Reading a minibinder interface on a Rhizobium acetyltransferase

An arginine on a beta strand, with a second arginine right beside it, marks the site studied here on a GNAT superfamily N-acetyltransferase from Rhizobium. A helical minibinder of 63 residues was varied against this target, each variant being made from the best design so far, called the working design. Computation, not experiment, supplied every structure and every verdict on whether binding rose, fell or held steady.

Target sequence: MTIDIRMIRDRLPDDIADLESEARREGYSHIARLIDDWSAGAVRFERDGERLLGAYVDEAIVGVGGVTIEAAMPGALRMRRFYISPTMRGRGIGRMLALALLDHARSCCSIVTVHAGNADAAKFWESLGFQATGPDGHTHRLDLPRPGERDDPAVKDSRR

Starting binder: MSPFERGLRKMPISAEVRREVLALYERLKREGASQEEIAREILKVLDVYYDGTGPQVRRILKQ

Predicted structure:
């Protein structure tokens, strides 16, 4: 099984509707919101530093996630619209998406925020080094190493 | 305090957003909206600020 992480731009893949249907069956609305905002031209992850990624298995989209500008914190990005197909969970796909987004974010910002809406989500983001900040606006943040800090022998590189 | 407000206070959301959602909930209840209509309208607000709040909102509404 080969997992492929691809940038989504210009248009959403047609089969993102399958992810939306799975999300809706689990009671989630934020993937429908992603599709609606994209269709309206309101949020297409096009501002500097923004990016939307898909995870694919056998050419089918099985996960999505992105970063947008964090309006409450100039110069920061925010994890948004994260969803992995329930049939594909537990295979590290969410971690692969998140690490690809963080690798991109290191080139353009020093802080990434996220709102973890439940304990399982919080554990996921904390496993990537995010630290809890309380629920006011966002619940967690990760400070990204500046250029040079990654090359310091005493500093671990989270991409590895 | 209503069961909805009690459940909403346990969510990791800001006090300002909680007040907005509670006011919306109370208005929709007065207007006779169905439980599904209430969930949809609340999630339109929450999805501006957050992701993945749907299951908890639906659990709270069932109480």
């Amino acid at each position: 099984m080969t997992i492929d992480i691809r940038m989504i731009r210009d248009r959403l893949p047609d089969d993102i509707a399958d992810l939306e249907s799975e999300a809706r069956r689990e009671g989630y609305s934020h993937i429908a919101r992603l599709i609606d905002d994209w269709s309206a031209g309101a949020v297409r992850f096009e501002r500097d530093g923004e990016r939307l990624l898909g995870a694919y298995v056998d050419e089918a989209i099985v996960g999505v996630g992105g970063v947008t500008i964090e309006a409450a914190m100039p110069g920061a990005l925010r994890m948004r619209r994260f969803y992995i197909s329930p049939t594909m969970r537990g295979r590290g796909i969410g971690r692969m998406l998140a690490l690809a987004l963080l690798d991109h974010a290191r080139s353009c910002c020093s802080i990434v925020t996220v709102h973890a809406g439940n304990a399982d989500a919080a554990k996921f983001w904390e496993s990537l080094g995010f630290q809890a900040t309380g629920p006011d606006g966002h619940t967690h943040r990760l400070d990204l190493p500046r250029p040079g800090e990654r090359d310091d022998p005493a500093v671990k590189d989270s991409r590895r | 305090m209503s069961p909805f407000e009690r459940g909403l206070r346990k969510m990791p959301i800001s006090a300002e957003v909680r007040r907005e959602v509670l006011a919306l909930y109370e208005r929709l209840k007065r207007e006779g909206a169905s439980q599904e209509e209430i969930a949809r309208e609340i999630l339109k607000v929450l999805d501006v600020y957050y992701d993945g709040t749907g299951p908890q909102v639906r659990r709270i509404l069932k109480q």

The first variant changed the binder's Leu43 to Gln and Tyr50 to Glu. Leu43, in helix 3, had rested against target Ser29, and Tyr50, in the following loop, against target His115. The predicted effect was strongly negative, and no reliable bound arrangement emerged. Trading hydrophobic packing for polar groups may have been the cause, though neither mutation could be blamed individually.

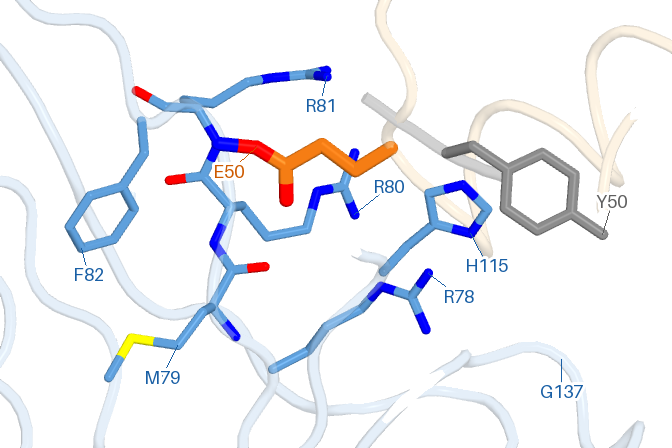
Tyr50 to Glu, with the old side chain in gray, the new one in orange and target residues, including Arg80, Arg81 and His115, in blue. These views use one predicted model apiece and draw its polar contacts as dashes; a bond that most other predictions lack is treated as absent in the text.

Next came Tyr49 to Asp with Asp51 to Trp. The backbone of Tyr49, at the end of helix 3, had hydrogen-bonded to target Arg78. Loop residue Asp51 had formed salt bridges with target Arg80 and Arg81, bonded to the latter's backbone and touched target His30. This variant came out far behind in the prediction and could not be placed with confidence, possibly because those salt bridges were gone.

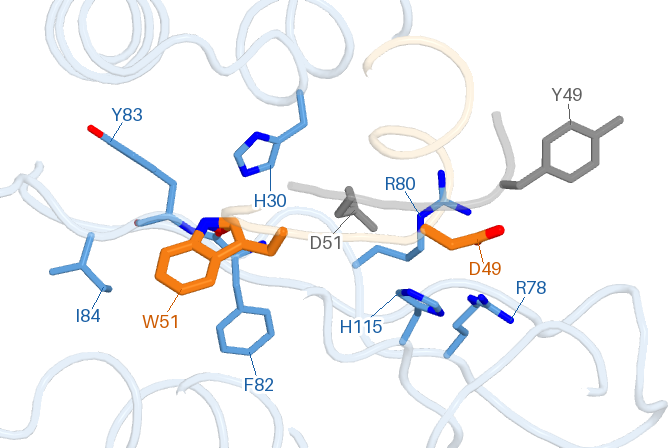
Tyr49 to Asp and Asp51 to Trp, with target His30, Arg78 and Arg80.

Asp51 to Trp was then made alone, replacing the same partner of the target's arginine pair. It was predicted to be very harmful, again leaving no dependable pose, so this mutation needed no help from position 49. A small carboxylate suits neighboring positive charges, whereas a bulky, neutral indole probably neither fitted nor paired with them.

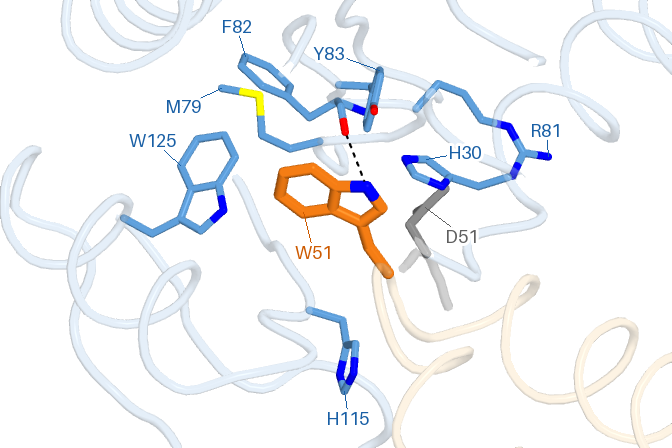
Asp51 to Trp, with target His30, Arg81 and His115.

Ser14 to Glu altered a binder loop residue that had only grazed target Pro135 and Gly137. The predicted effect was positive, and this became the working design. Glu14 lay against target Asp136 and Gly137. Since one of its partners was also acidic, longer reach seemed a likelier explanation than charge attraction.

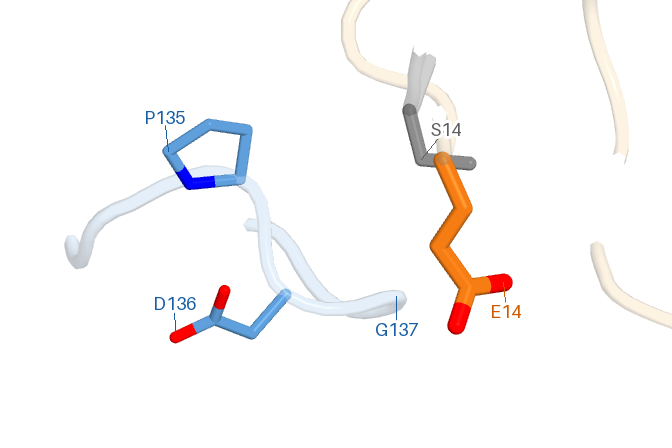
Ser14 to Glu, with target Pro135, Asp136 and Gly137.

In binder helix 4, Thr53 to Leu replaced a side chain that had scarcely reached target His115. The result was more likely to bind, by the model, and was carried forward. Leu53 settled against target His115 and Gly117. A longer nonpolar side chain could plausibly cover both the histidine ring and the backbone that glycine leaves exposed.

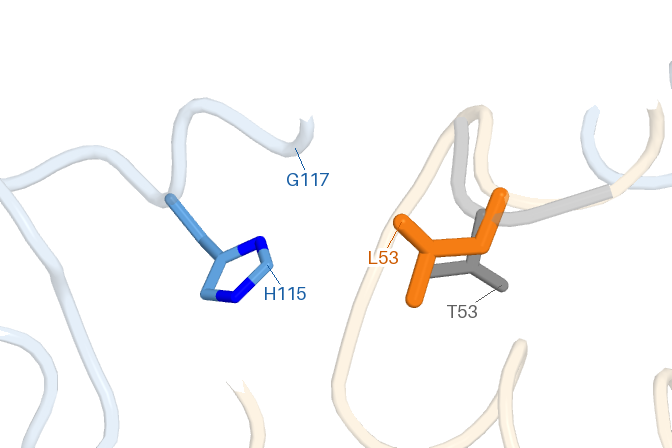
Thr53 to Leu, with target His115 and Gly117.

Another variant paired Val48 to Tyr in helix 3 with Gln56 to Leu in helix 4. Val48 had bonded through its backbone to target Arg80, while Gln56 had brushed target Gly117. The pair was predicted to be harmless, but offered no clear gain and was not kept. Both contacts persisted, suggesting that neither new side chain added much to this interface.

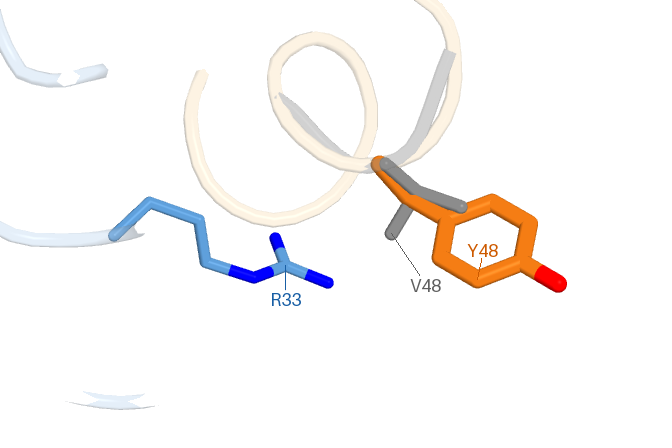
Val48 to Tyr, with target Arg33.

Tyr49 to Asp returned on its own, at the binder position whose backbone met target Arg78. It came out behind in the prediction. That hydrogen bond survived, but the working design's backbone bonds from Tyr50 to target Arg80 and Arg81, and from Gly52 to target His30, disappeared. The short aspartate may have disturbed the turn out of helix 3, despite a charge that looked appropriate near arginines.

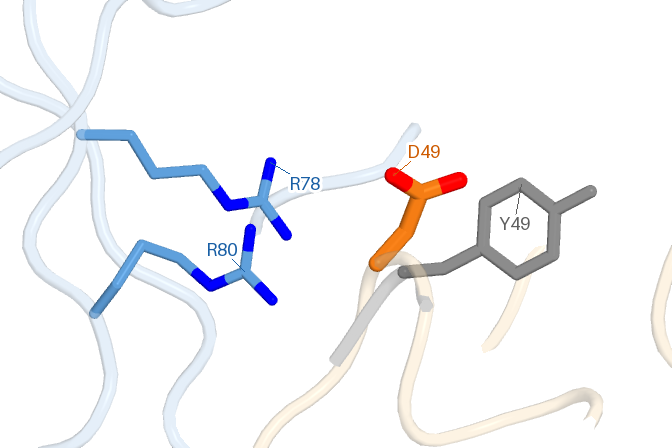
Tyr49 to Asp, with target Arg78 and Arg80.

Pro12 to Arg was then combined with Tyr49 to Glu. Pro12, in a binder loop, had touched target Gly117 and made a backbone hydrogen bond to target His115, while Tyr49 had its backbone link to target Arg78. The combination was predicted to be helpful, and both mutations joined the working design.

Arg12 kept the bond to target His115 and reached along the target, hydrogen-bonding to the backbones of Thr133, Gly134 and Pro135, forming a salt bridge with Asp136 and leaning on Thr139. Its main chain also bonded to that of target Gly137. Nearby, binder Met11 gained a backbone bond to target His115, and binder Arg18 a salt bridge with target Asp136. Glu49 simply retained the old backbone contact. The new contacts pointed toward the arginine, but this variant did not separate the two contributions.

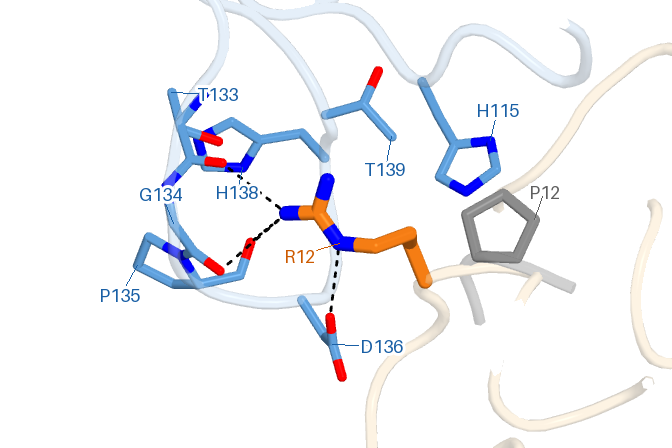
Pro12 to Arg, with target His115, Thr133 through Asp136, and Thr139.

Glu14 to Ser reversed an earlier mutation, at a binder residue now only lightly touching target Ala72, Asp136 and Gly137. The predicted effect was negative. Ser14 found no consistent partner, and binder Arg12 lost its links to target Pro135, Asp136 and Gly137. The glutamate may therefore have helped to position its own loop.

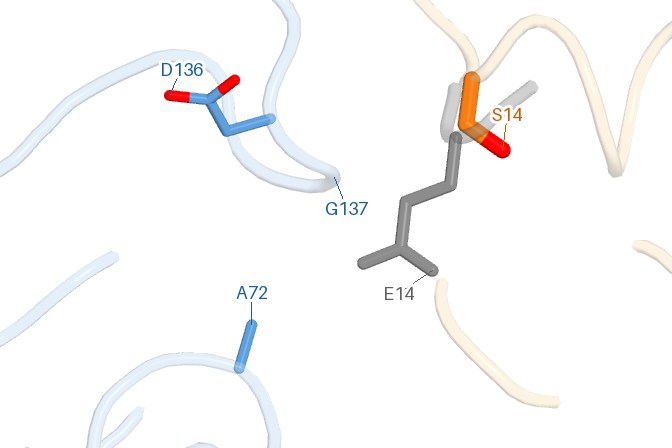
Glu14 to Ser, with target Ala72, Asp136 and Gly137.

Arg12 to Phe put an aromatic ring in place of the side chain that had followed the target loop around Asp136. By the model, this variant was much less likely to bind, and it had no trustworthy pose. Phenylalanine's side chain cannot supply arginine's hydrogen bonds or charge. Proline had lacked those too, however, so the ring's bulk or a change in loop shape probably contributed.

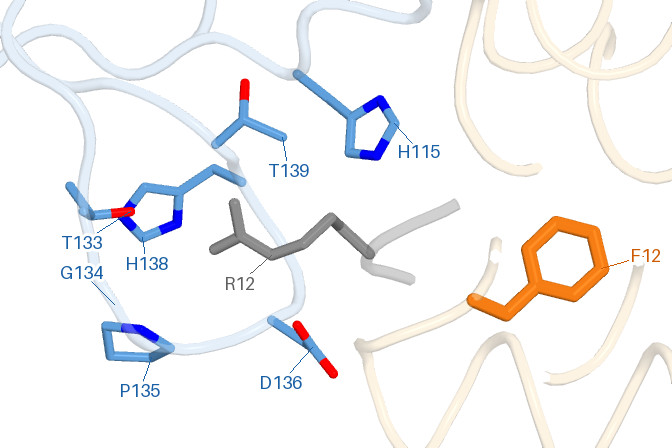
Arg12 to Phe, laid onto the earlier design's pose, with target His115, Asp136 and Thr139.

Gly52 to Thr added a side chain in the loop after helix 3, where the binder backbone had bonded to target His30. The variant fell far behind in the prediction. Thr52 bonded to the backbone of target Gly117 instead, and binder Glu49 gained a salt bridge with target Arg78 while approaching the like-charged target Glu70. Binder Met11 let go of target His115, and binder Arg12 lost its bonds to target Pro135 and Asp136. The turn probably depended on glycine's small size or flexibility.

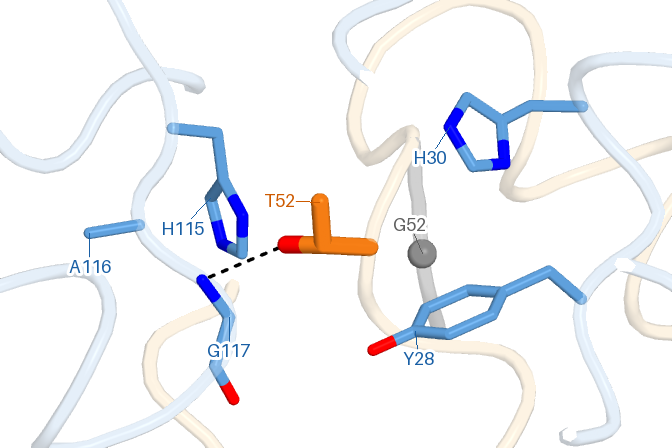
Gly52 to Thr, with target His30, His115 and Gly117.

Val48 to Tyr was next tested alone, at the helix 3 position whose backbone held target Arg80. This time it was predicted to be harmful. Tyr48 kept that bond and added packing against target Arg33, so the contacts did not explain the decline. The earlier neutral result had involved both a companion mutation and a different working design.

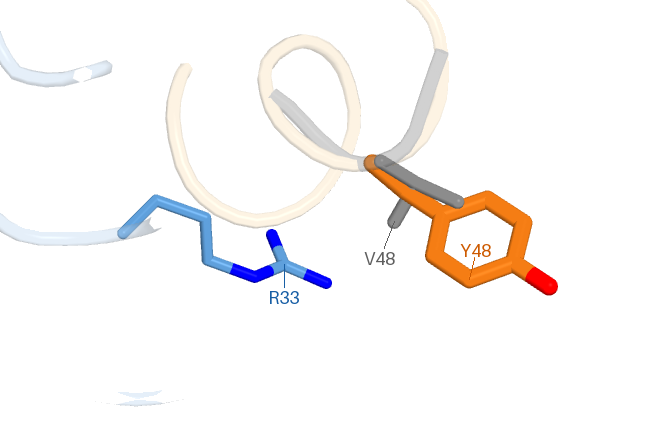
Val48 to Tyr, shown beside target Arg33.

Arg58 to Gln shortened a helix 4 side chain that had hydrogen-bonded to the backbone of target Gly27. It came out about level in the prediction, and the working design kept its arginine. Gln58 only skimmed that glycine, suggesting that the bond was dispensable.

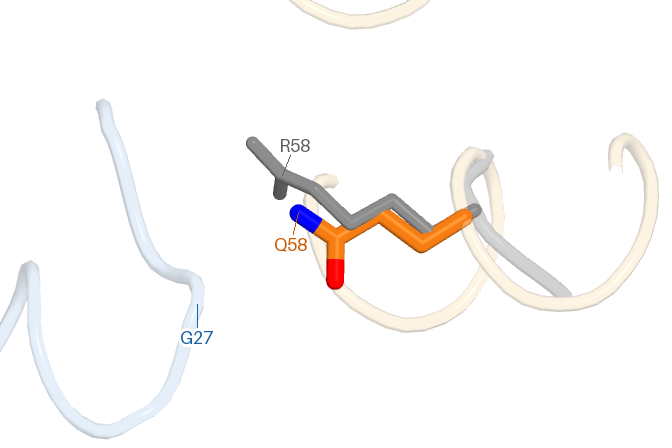
Arg58 to Gln, with target Gly27.

Lys44 to Asp reversed a charge in helix 3, where the lysine's backbone had bonded to target Arg33. The predicted effect was large and negative. Asp44 formed a salt bridge with that arginine, but the binder shifted and its Arg12 lost bonds to target Pro135, Asp136 and Gly137. The new attraction, or aspartate's poor fit in helices, may have pulled the wider interface out of register.

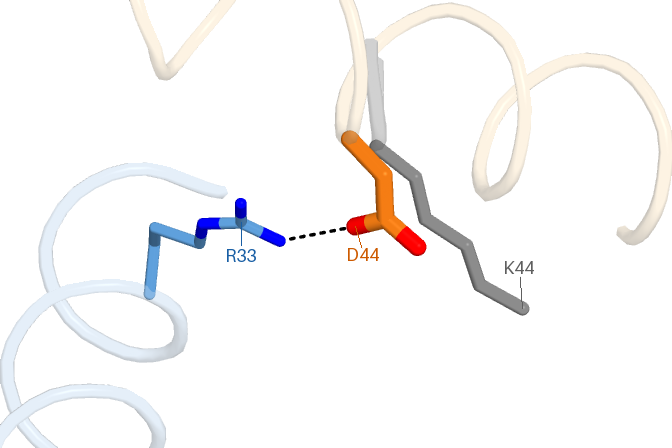
Lys44 to Asp, with target Arg33.

Leu53 to Ala and Gln56 to Phe were made together in helix 4. Leu53 had covered target His115 and Gly117, and Gln56 had just reached the latter. The pair was predicted to be severely harmful, with no convincing placement on the target. Lost leucine packing would fit the earlier result at position 53, although the added phenylalanine could also have interfered.

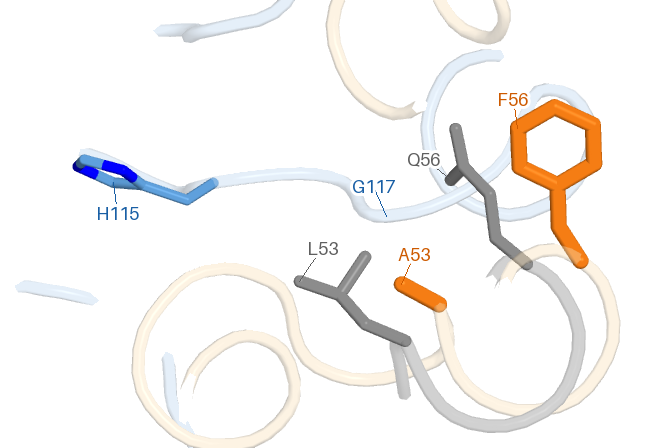
Leu53 to Ala and Gln56 to Phe, with target His115 and Gly117.

Arg12 to Glu reversed the charge of the binder residue that had paired with target Asp136 and bonded to the backbone before it. The variant was less likely to bind, by the model. Glu12 retained only the contacts with target His115 and Thr139. Binder Arg58 gained packing on target Gly27, but binder Arg18 lost its salt bridge, and binder Asp47 and Tyr50 lost their backbone bonds to target Arg80. A carboxylate was presumably a poor match for an acidic loop offering carbonyl oxygens.

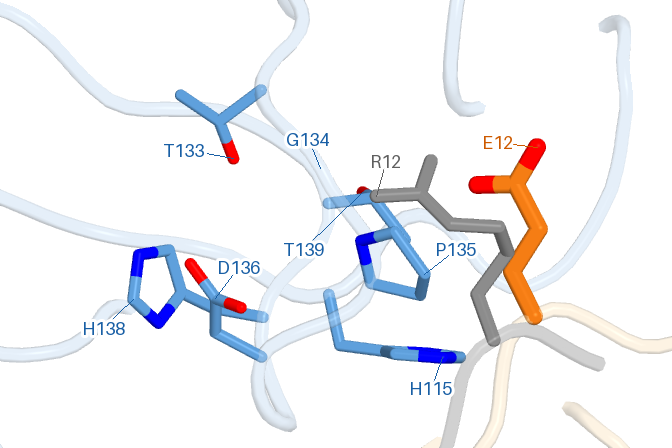
Arg12 to Glu, with target His115, Asp136 and Thr139.

The best design overall carried Pro12 to Arg, Ser14 to Glu, Tyr49 to Glu and Thr53 to Leu. It came out far ahead of the start in the prediction, with a confidently modelled interface.

Final binder: MSPFERGLRKMRIEAEVRREVLALYERLKREGASQEEIAREILKVLDVEYDGLGPQVRRILKQ

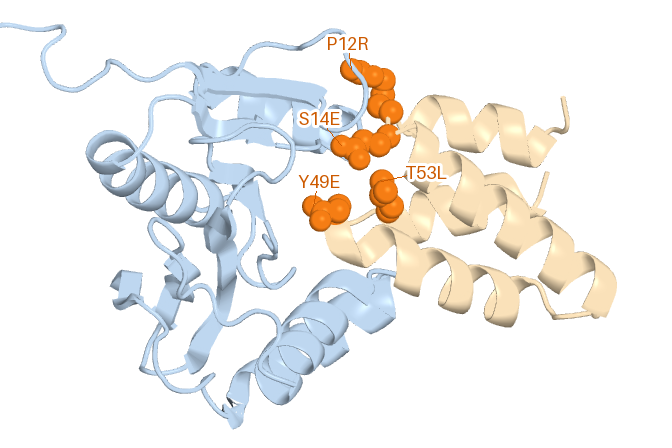
The final complex, with the target in pale blue, the binder in pale orange and the side chains that differ from the start as orange spheres.

Against this target, the predictions favored a small acid at binder position 51 to meet target Arg80 and Arg81, followed by glycine at 52 and a nonpolar leucine at 53 over target His115 and Gly117. Binder Leu43, Asp47 and Tyr50 supplied surrounding contacts, though none was tested alone. For the target loop around Asp136, the predictions favored a long, positive hydrogen-bond donor, arginine, at binder position 12, apparently supported by glutamate at 14. Position 58 tolerated glutamine.

The predictions argued against aromatic bulk at binder positions 12 and 51, tyrosine at 48 in the final design, threonine at 52, glutamate at 12, and aspartate at 44 or 49. Even on this arginine-rich surface, they favored preserving the binder's network of backbone hydrogen bonds over adding another salt bridge.